Side-chain changes in an antibody Fv against a Hahella YopT-type peptidase

Target, a peptidase C58 YopT-type domain-containing protein from Hahella (possibly one domain of it): MIIRRIAEFDQTVAMSGLAGRSQAASEGACHNFTINWLSLMFQDNGDITRARQRMAKLGVRSGAGNPVLQKAFGDRWDEGGNAYKQADKLMIQIRGLKEVALLKDYSHFSQRWLESTLMSPQYAGYIYSFWFPMKVVGADGAHTIGFFRSISGRQGQVVPNDATIVVFDPNYGEFHVPEAEFHKWFRKFRTYYGGTVASHMVKCVAPS

Starting Fv: VH: QVQLQESGAEVMKPGASVKISCKATGYTFVAHIMEWVKQRPGHGLEWIGEIDPYLDNAYYNEKFKGKATFTADTSSNTAYMQLSSLTSEDSAVYYCARRLDQERYWGQGTTLTVSS VL: DIELTQSPATLSVTPGDSVSLSCRASQSISTDLHWYQQKSHESPRLLIKYANELMSGIPSRFSGSGSGTDFTLSINSVETEDFGMYFCQQSKQYPYTFGGGTKLEIK

The site combined strand residues R4, R5, E8, Y172 and F175, loop residues including I3, F9 and D10, and helix residues including V13, R52, W185, K188 and Y192. Antibody residues carry H: (heavy) or L: (light), target residues have no prefix, and numbering is sequential along each chain. All structures and effects on binding were computed, not measured. Each variant was built on the current lead and compared with it.

1. H:A31F/Y54S/L55M/R99L was predicted to weaken binding severely and was dropped. In the starting design, H:A31 (CDR-H1) lay against Y172, H:Y54 and H:L55 (CDR-H2) covered F175 and its neighbours, and H:R99 (CDR-H3) formed a salt bridge with E8. The variant could not be placed reliably, so no single change could be blamed.

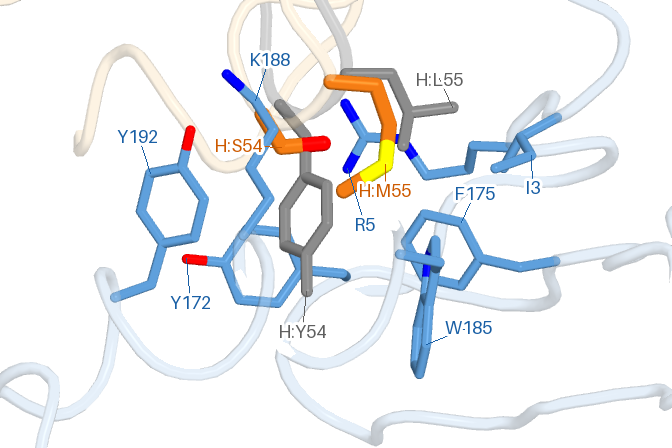
H:Y54S/L55M near I3, R5, Y172, F175 and Y192, with old side chains gray, new ones orange and target residues blue. Dashes in these pictures mark polar contacts in a single prediction; the text follows the consensus of the predictions, so the two can differ.

2. H:L100Y, in CDR-H3, was expected to enhance affinity and became the current lead. Leucine had rested on E8, F9 and V13. Tyrosine kept those contacts, reached D10 and hydrogen-bonded to its backbone. A ring with a polar tip probably suited this partly polar surface.

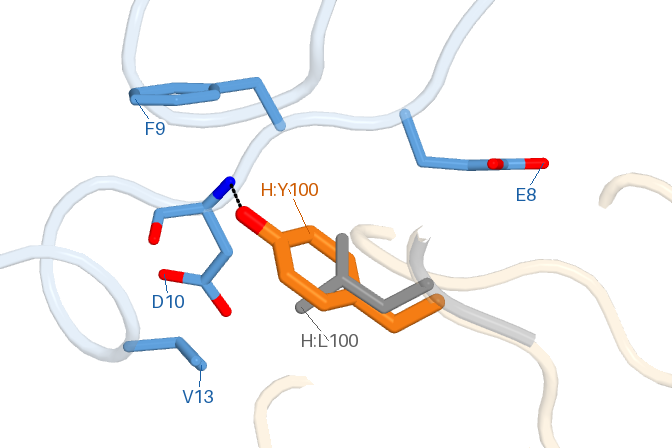
H:L100Y beside E8, F9, D10 and V13.

3. H:L55Y underperformed badly in silico and was not kept. Leucine had fitted against I3, R4, R5 and F175. Tyrosine retained I3 and F175 but traded both arginines for K188 and W185, hydrogen-bonding to the latter. The new contacts apparently could not replace the hold on the R4–R5 strand.

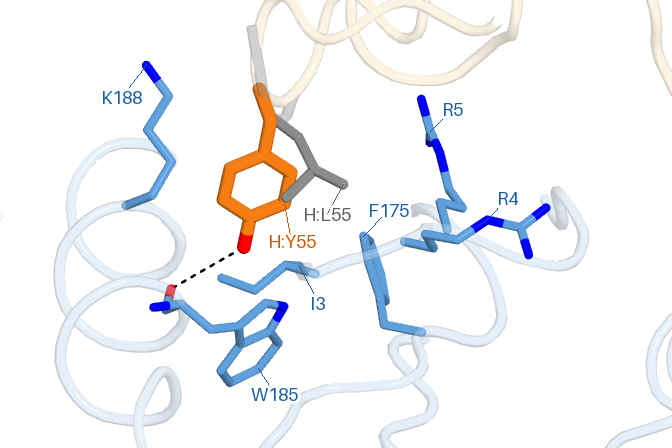
H:L55Y among I3, R4, R5, F175, W185 and K188.

4. H:H32Y/L55H was predicted to be harmful, leaving the lead unchanged. In CDR-H1, H:Y32 preserved the histidine's hydrogen bond to D10 and added packing there. H:H55, like the tyrosine before it, left R4 and R5 for W185 and K188. That repeated loss made it the likelier culprit, though it was not isolated.

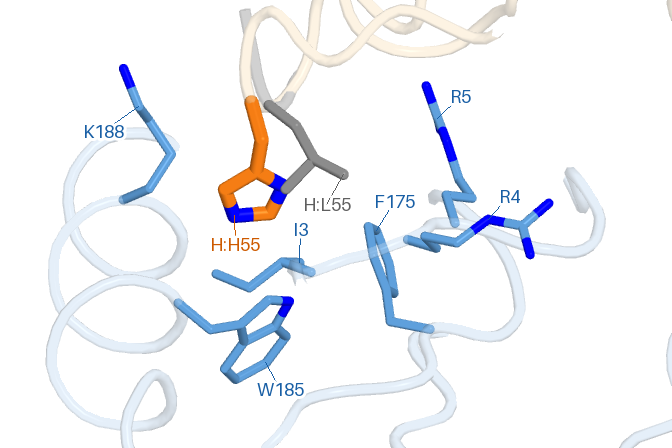
H:L55H with I3, R4, R5, F175, W185 and K188.

5. H:I33L/Y54F/R99Y/Y100V was expected to reduce affinity sharply and was discarded. H:L33 (CDR-H1) added R5 to its contact with E8, and H:F54 kept the tyrosine's contacts while gaining F189. However, H:Y99 only grazed E8 and R52, and H:V100 had no lasting contact. Losing both CDR-H3 anchors plausibly outweighed the gains.

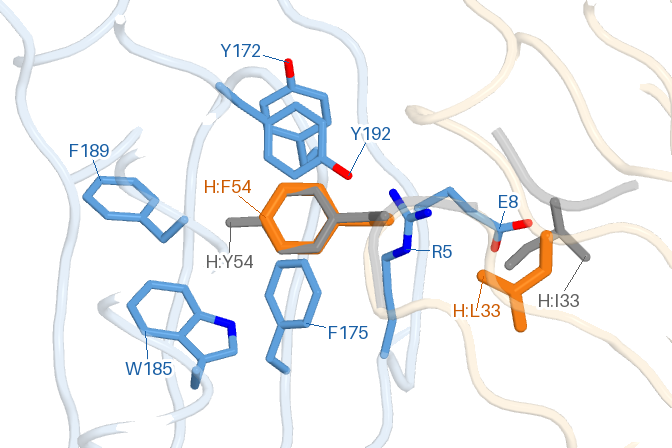
H:I33L/Y54F near R5, E8, Y172, F175, F189 and Y192.

6. L:Y50W, in CDR-L2, was predicted to be harmless but no improvement, so it was not adopted. Tyrosine had only brushed R52, whereas tryptophan packed against it. Large rings often pair well with arginine, but this contact brought no evident benefit.

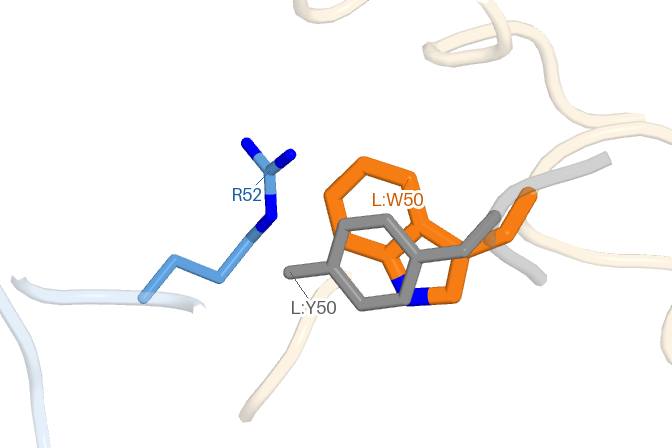
L:Y50W next to R52.

7. H:Y100E was predicted to weaken binding and was set aside. Glutamate held none of the tyrosine's contacts with E8, F9, D10 and V13, although H:I33 gained a backbone hydrogen bond to E8. A carboxylate was probably unwelcome between two acidic residues, and it offered little surface for the hydrophobic ones.

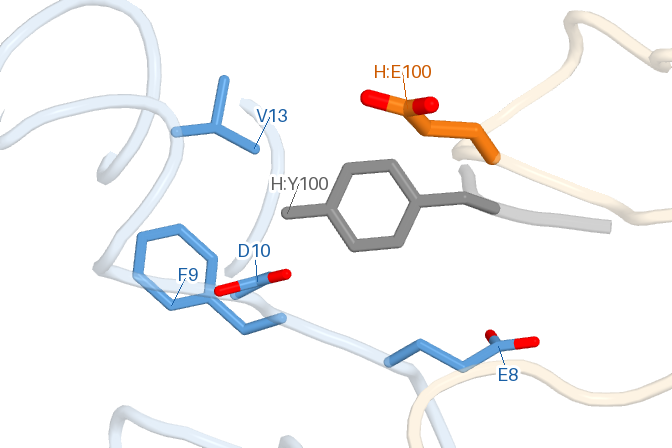
H:Y100E beside E8, F9, D10 and V13.

8. H:D52S/Y100H fell far short of the current lead in silico and was dropped. Serine removed the charge with which H:D52 (CDR-H2) had paired with R5, while histidine shortened the ring that had reached the D10 backbone. No dependable binding geometry emerged, and either loss could have contributed.

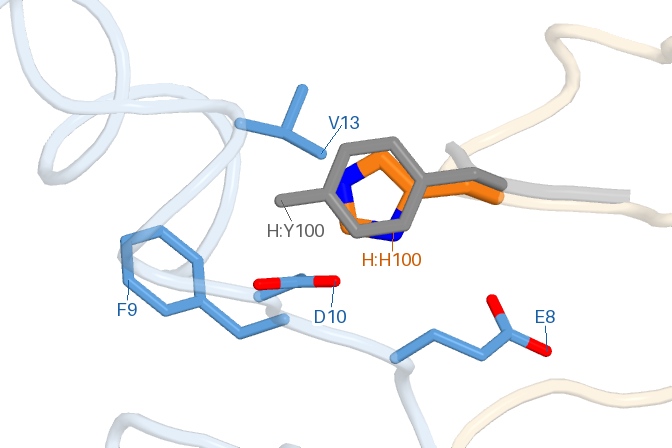
H:Y100H, overlaid on the earlier design's pose, with E8, F9, D10 and V13.

9. H:V30L/A31N/Y54F/R99K was predicted to be very damaging and was not kept. H:L30 (CDR-H1) matched the valine's contacts, H:N31 added hydrogen bonds to D10 and the N171 backbone, and H:F54 gained W185 and F189. But H:K99 hardly reached E8, and H:Y100 stopped packing against D10. The lost salt bridge was a plausible cause: lysine kept the charge but lacked arginine's reach and forked tip.

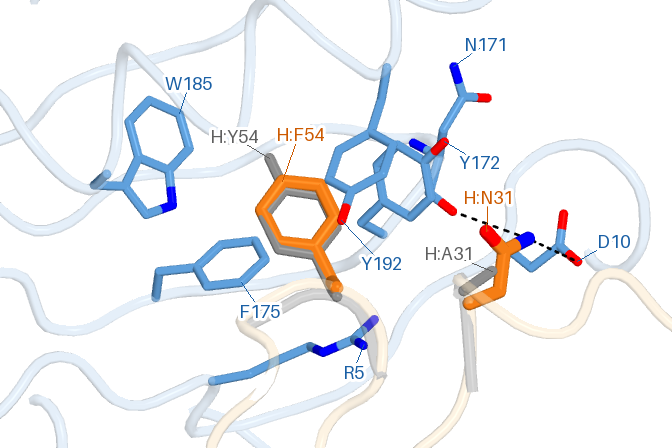
H:A31N/Y54F near R5, D10, N171, Y172, F175 and Y192.

10. H:A31K/H32Y was predicted to strengthen binding and became the current lead. H:K31 kept the alanine's backbone hydrogen bond to R5 and its contact with Y172, while adding a salt bridge to D10. H:Y32 again packed against D10 and hydrogen-bonded to it. Surrounding that aspartate with a positive charge and a donor made chemical sense, though the two contributions were not separated.

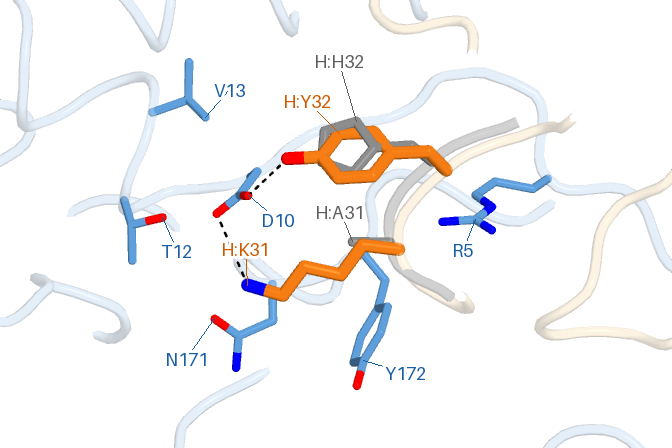
H:A31K/H32Y around R5, D10, N171 and Y172.

11. H:Y54D was expected to reduce affinity greatly, so the tyrosine stayed. Its ring had nestled among Y172, F175 and Y192, whereas aspartate touched only Y192, with a hydrogen bond. A small charged group seemed a poor match for this aromatic cluster, and a new hydrogen bond from L:Y94 to R52 did not compensate.

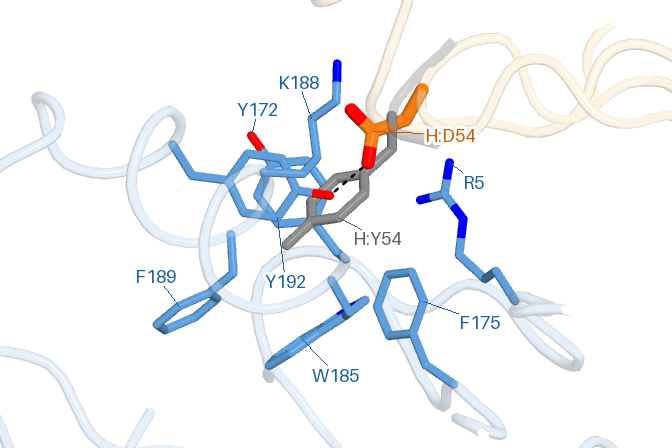
H:Y54D facing Y172, F175 and Y192.

12. H:I33L on its own was predicted to be tolerated, without displacing the current lead. Leucine touched R5 as well as E8, and L:D32 gained a hydrogen bond to Q53. These additions made little difference, suggesting that either aliphatic shape fitted here.

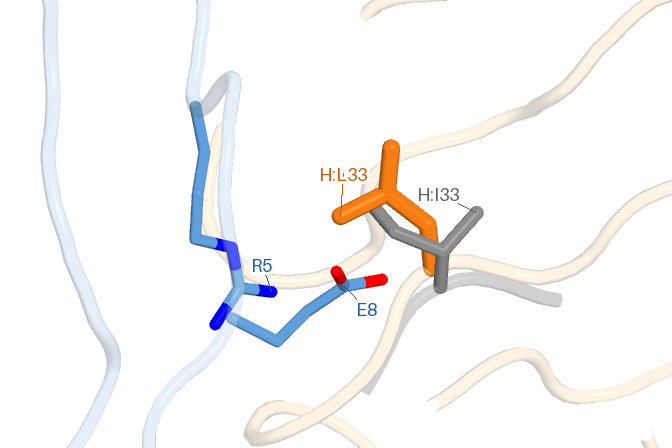
H:I33L beside R5 and E8.

13. H:V30I performed about as well as the current lead in silico and was not adopted. Isoleucine kept the backbone hydrogen bond to R5 and the contact with Y192, and it reached Y172, which valine no longer did in this background. H:K31 also hydrogen-bonded to the N171 backbone. The extra methylene appeared to fit without adding much.

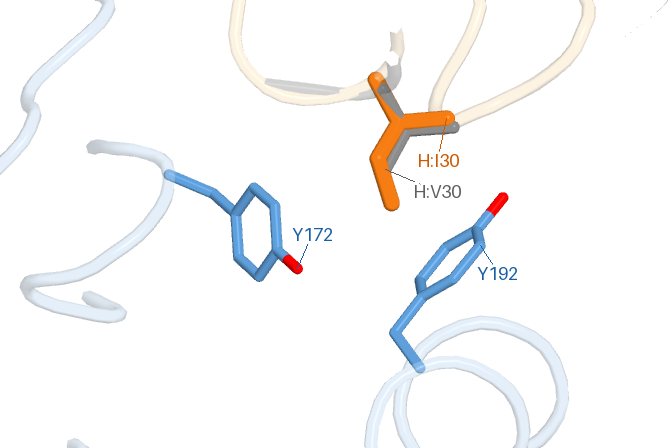
H:V30I against Y172 and Y192.

14. H:V30I/I33L/Y59R with L:Y96W was predicted to be advantageous and became the current lead. H:I30 and H:L33 repeated their added contacts with Y172 and R5. In CDR-H2, where H:Y59 had made no persistent contact, arginine lay against R4 despite their like charges, and H:A58 gained a backbone hydrogen bond to R4. In CDR-L3, L:W96 packed against R52, which tyrosine had merely skimmed. Since the first two changes were neutral alone, the gain probably came from the other two or from the combination.

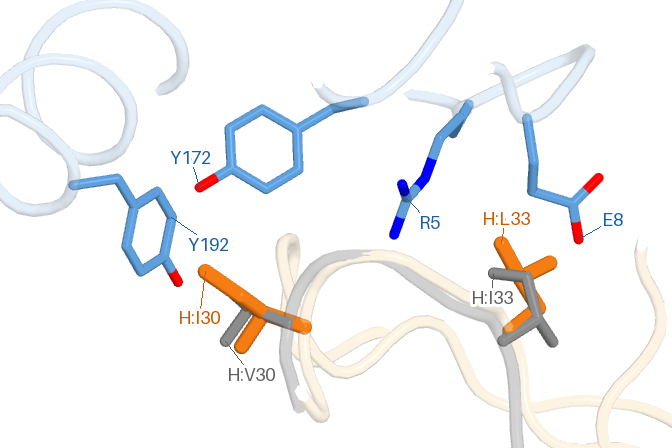
H:V30I/I33L with R5, E8, Y172 and Y192.

15. H:Y32I/Y54Q/R99I/Y100V underperformed in silico and was discarded. H:I32 lost D10, H:I99 lost E8, and H:V100 left the E8–V13 stretch for R52. H:Q54 still touched the aromatic cluster and added R5 and a backbone hydrogen bond to K188. A new salt bridge from H:R98 to E8 may have cushioned the losses, although H:D101 also came close to that like charge.

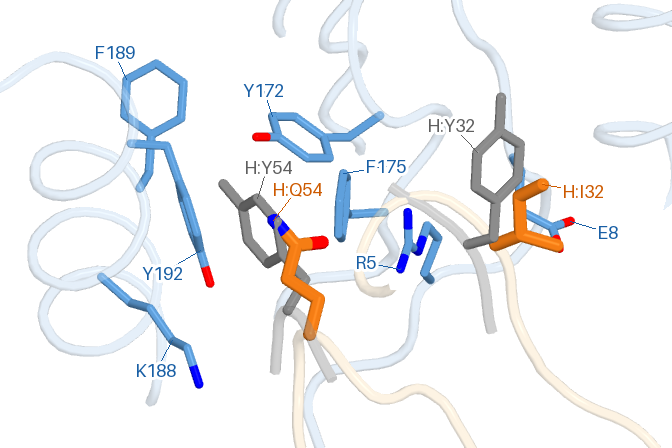
H:Y32I/Y54Q near R5, E8, Y172, F175, K188 and Y192.

16. H:K31E was predicted to weaken binding drastically and was not kept. Lysine had paired with D10 and lain against Y172, but with glutamate no credible complex was obtained. Because alanine had been workable here, repulsion from D10 probably added to the loss of the salt bridge.

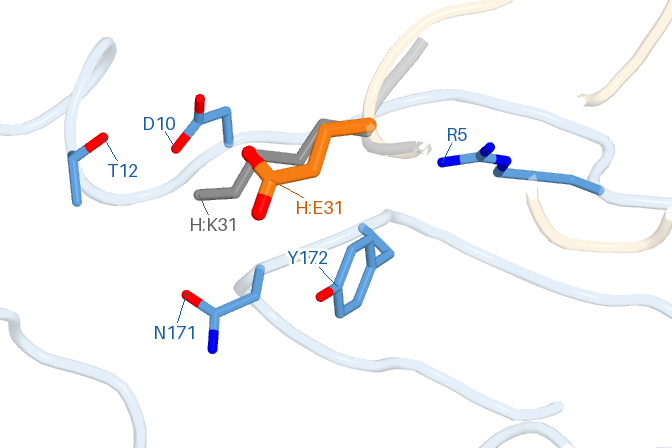
H:K31E, overlaid on the earlier design's pose, with R5, D10, N171 and Y172.

The best design overall was variant 14, carrying H:V30I/A31K/H32Y/I33L/Y59R/L100Y and L:Y96W. It was predicted to bind far more strongly than the starting Fv, with a confidently modelled interface.

Its sequence: VH: QVQLQESGAEVMKPGASVKISCKATGYTFIKYLMEWVKQRPGHGLEWIGEIDPYLDNARYNEKFKGKATFTADTSSNTAYMQLSSLTSEDSAVYYCARRYDQERYWGQGTTLTVSS VL: DIELTQSPATLSVTPGDSVSLSCRASQSISTDLHWYQQKSHESPRLLIKYANELMSGIPSRFSGSGSGTDFTLSINSVETEDFGMYFCQQSKQYPWTFGGGTKLEIK

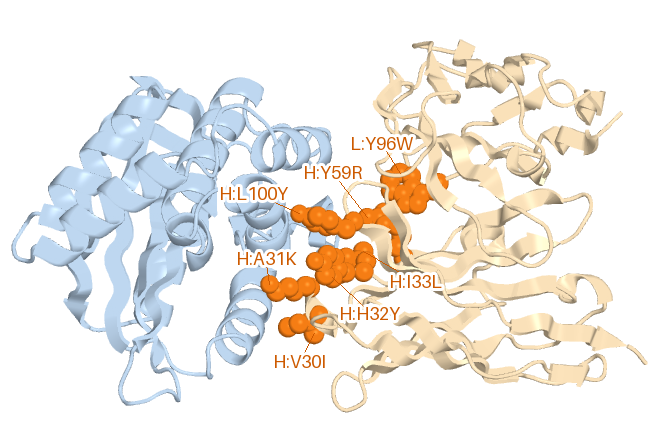
The whole final complex, with the target pale blue, the binder pale orange and side chains that differ from the start as orange spheres.

The predictions favored a heavy-chain interface that met acidic E8 and D10 with positive charges and hydrogen-bond donors: lysine at H:31, tyrosine at H:32 and H:100, and arginine at H:99. Every variant that replaced H:R99 fared worse, though all carried other changes too. Along the I3–R5 stretch, they favored leucine at H:55 and retained aspartate at H:52 opposite R5, the latter never tested alone. The Y172/F175/Y192 cluster was best served by tyrosine at H:54.

H:30 and H:33 accepted similar aliphatic side chains, while arginine at H:59 and tryptophan at L:96 were supported only as part of a combination. The predictions argued against acidic residues at H:31, H:54 and H:100, against rings at H:55, and against trading established salt bridges for extra contacts elsewhere.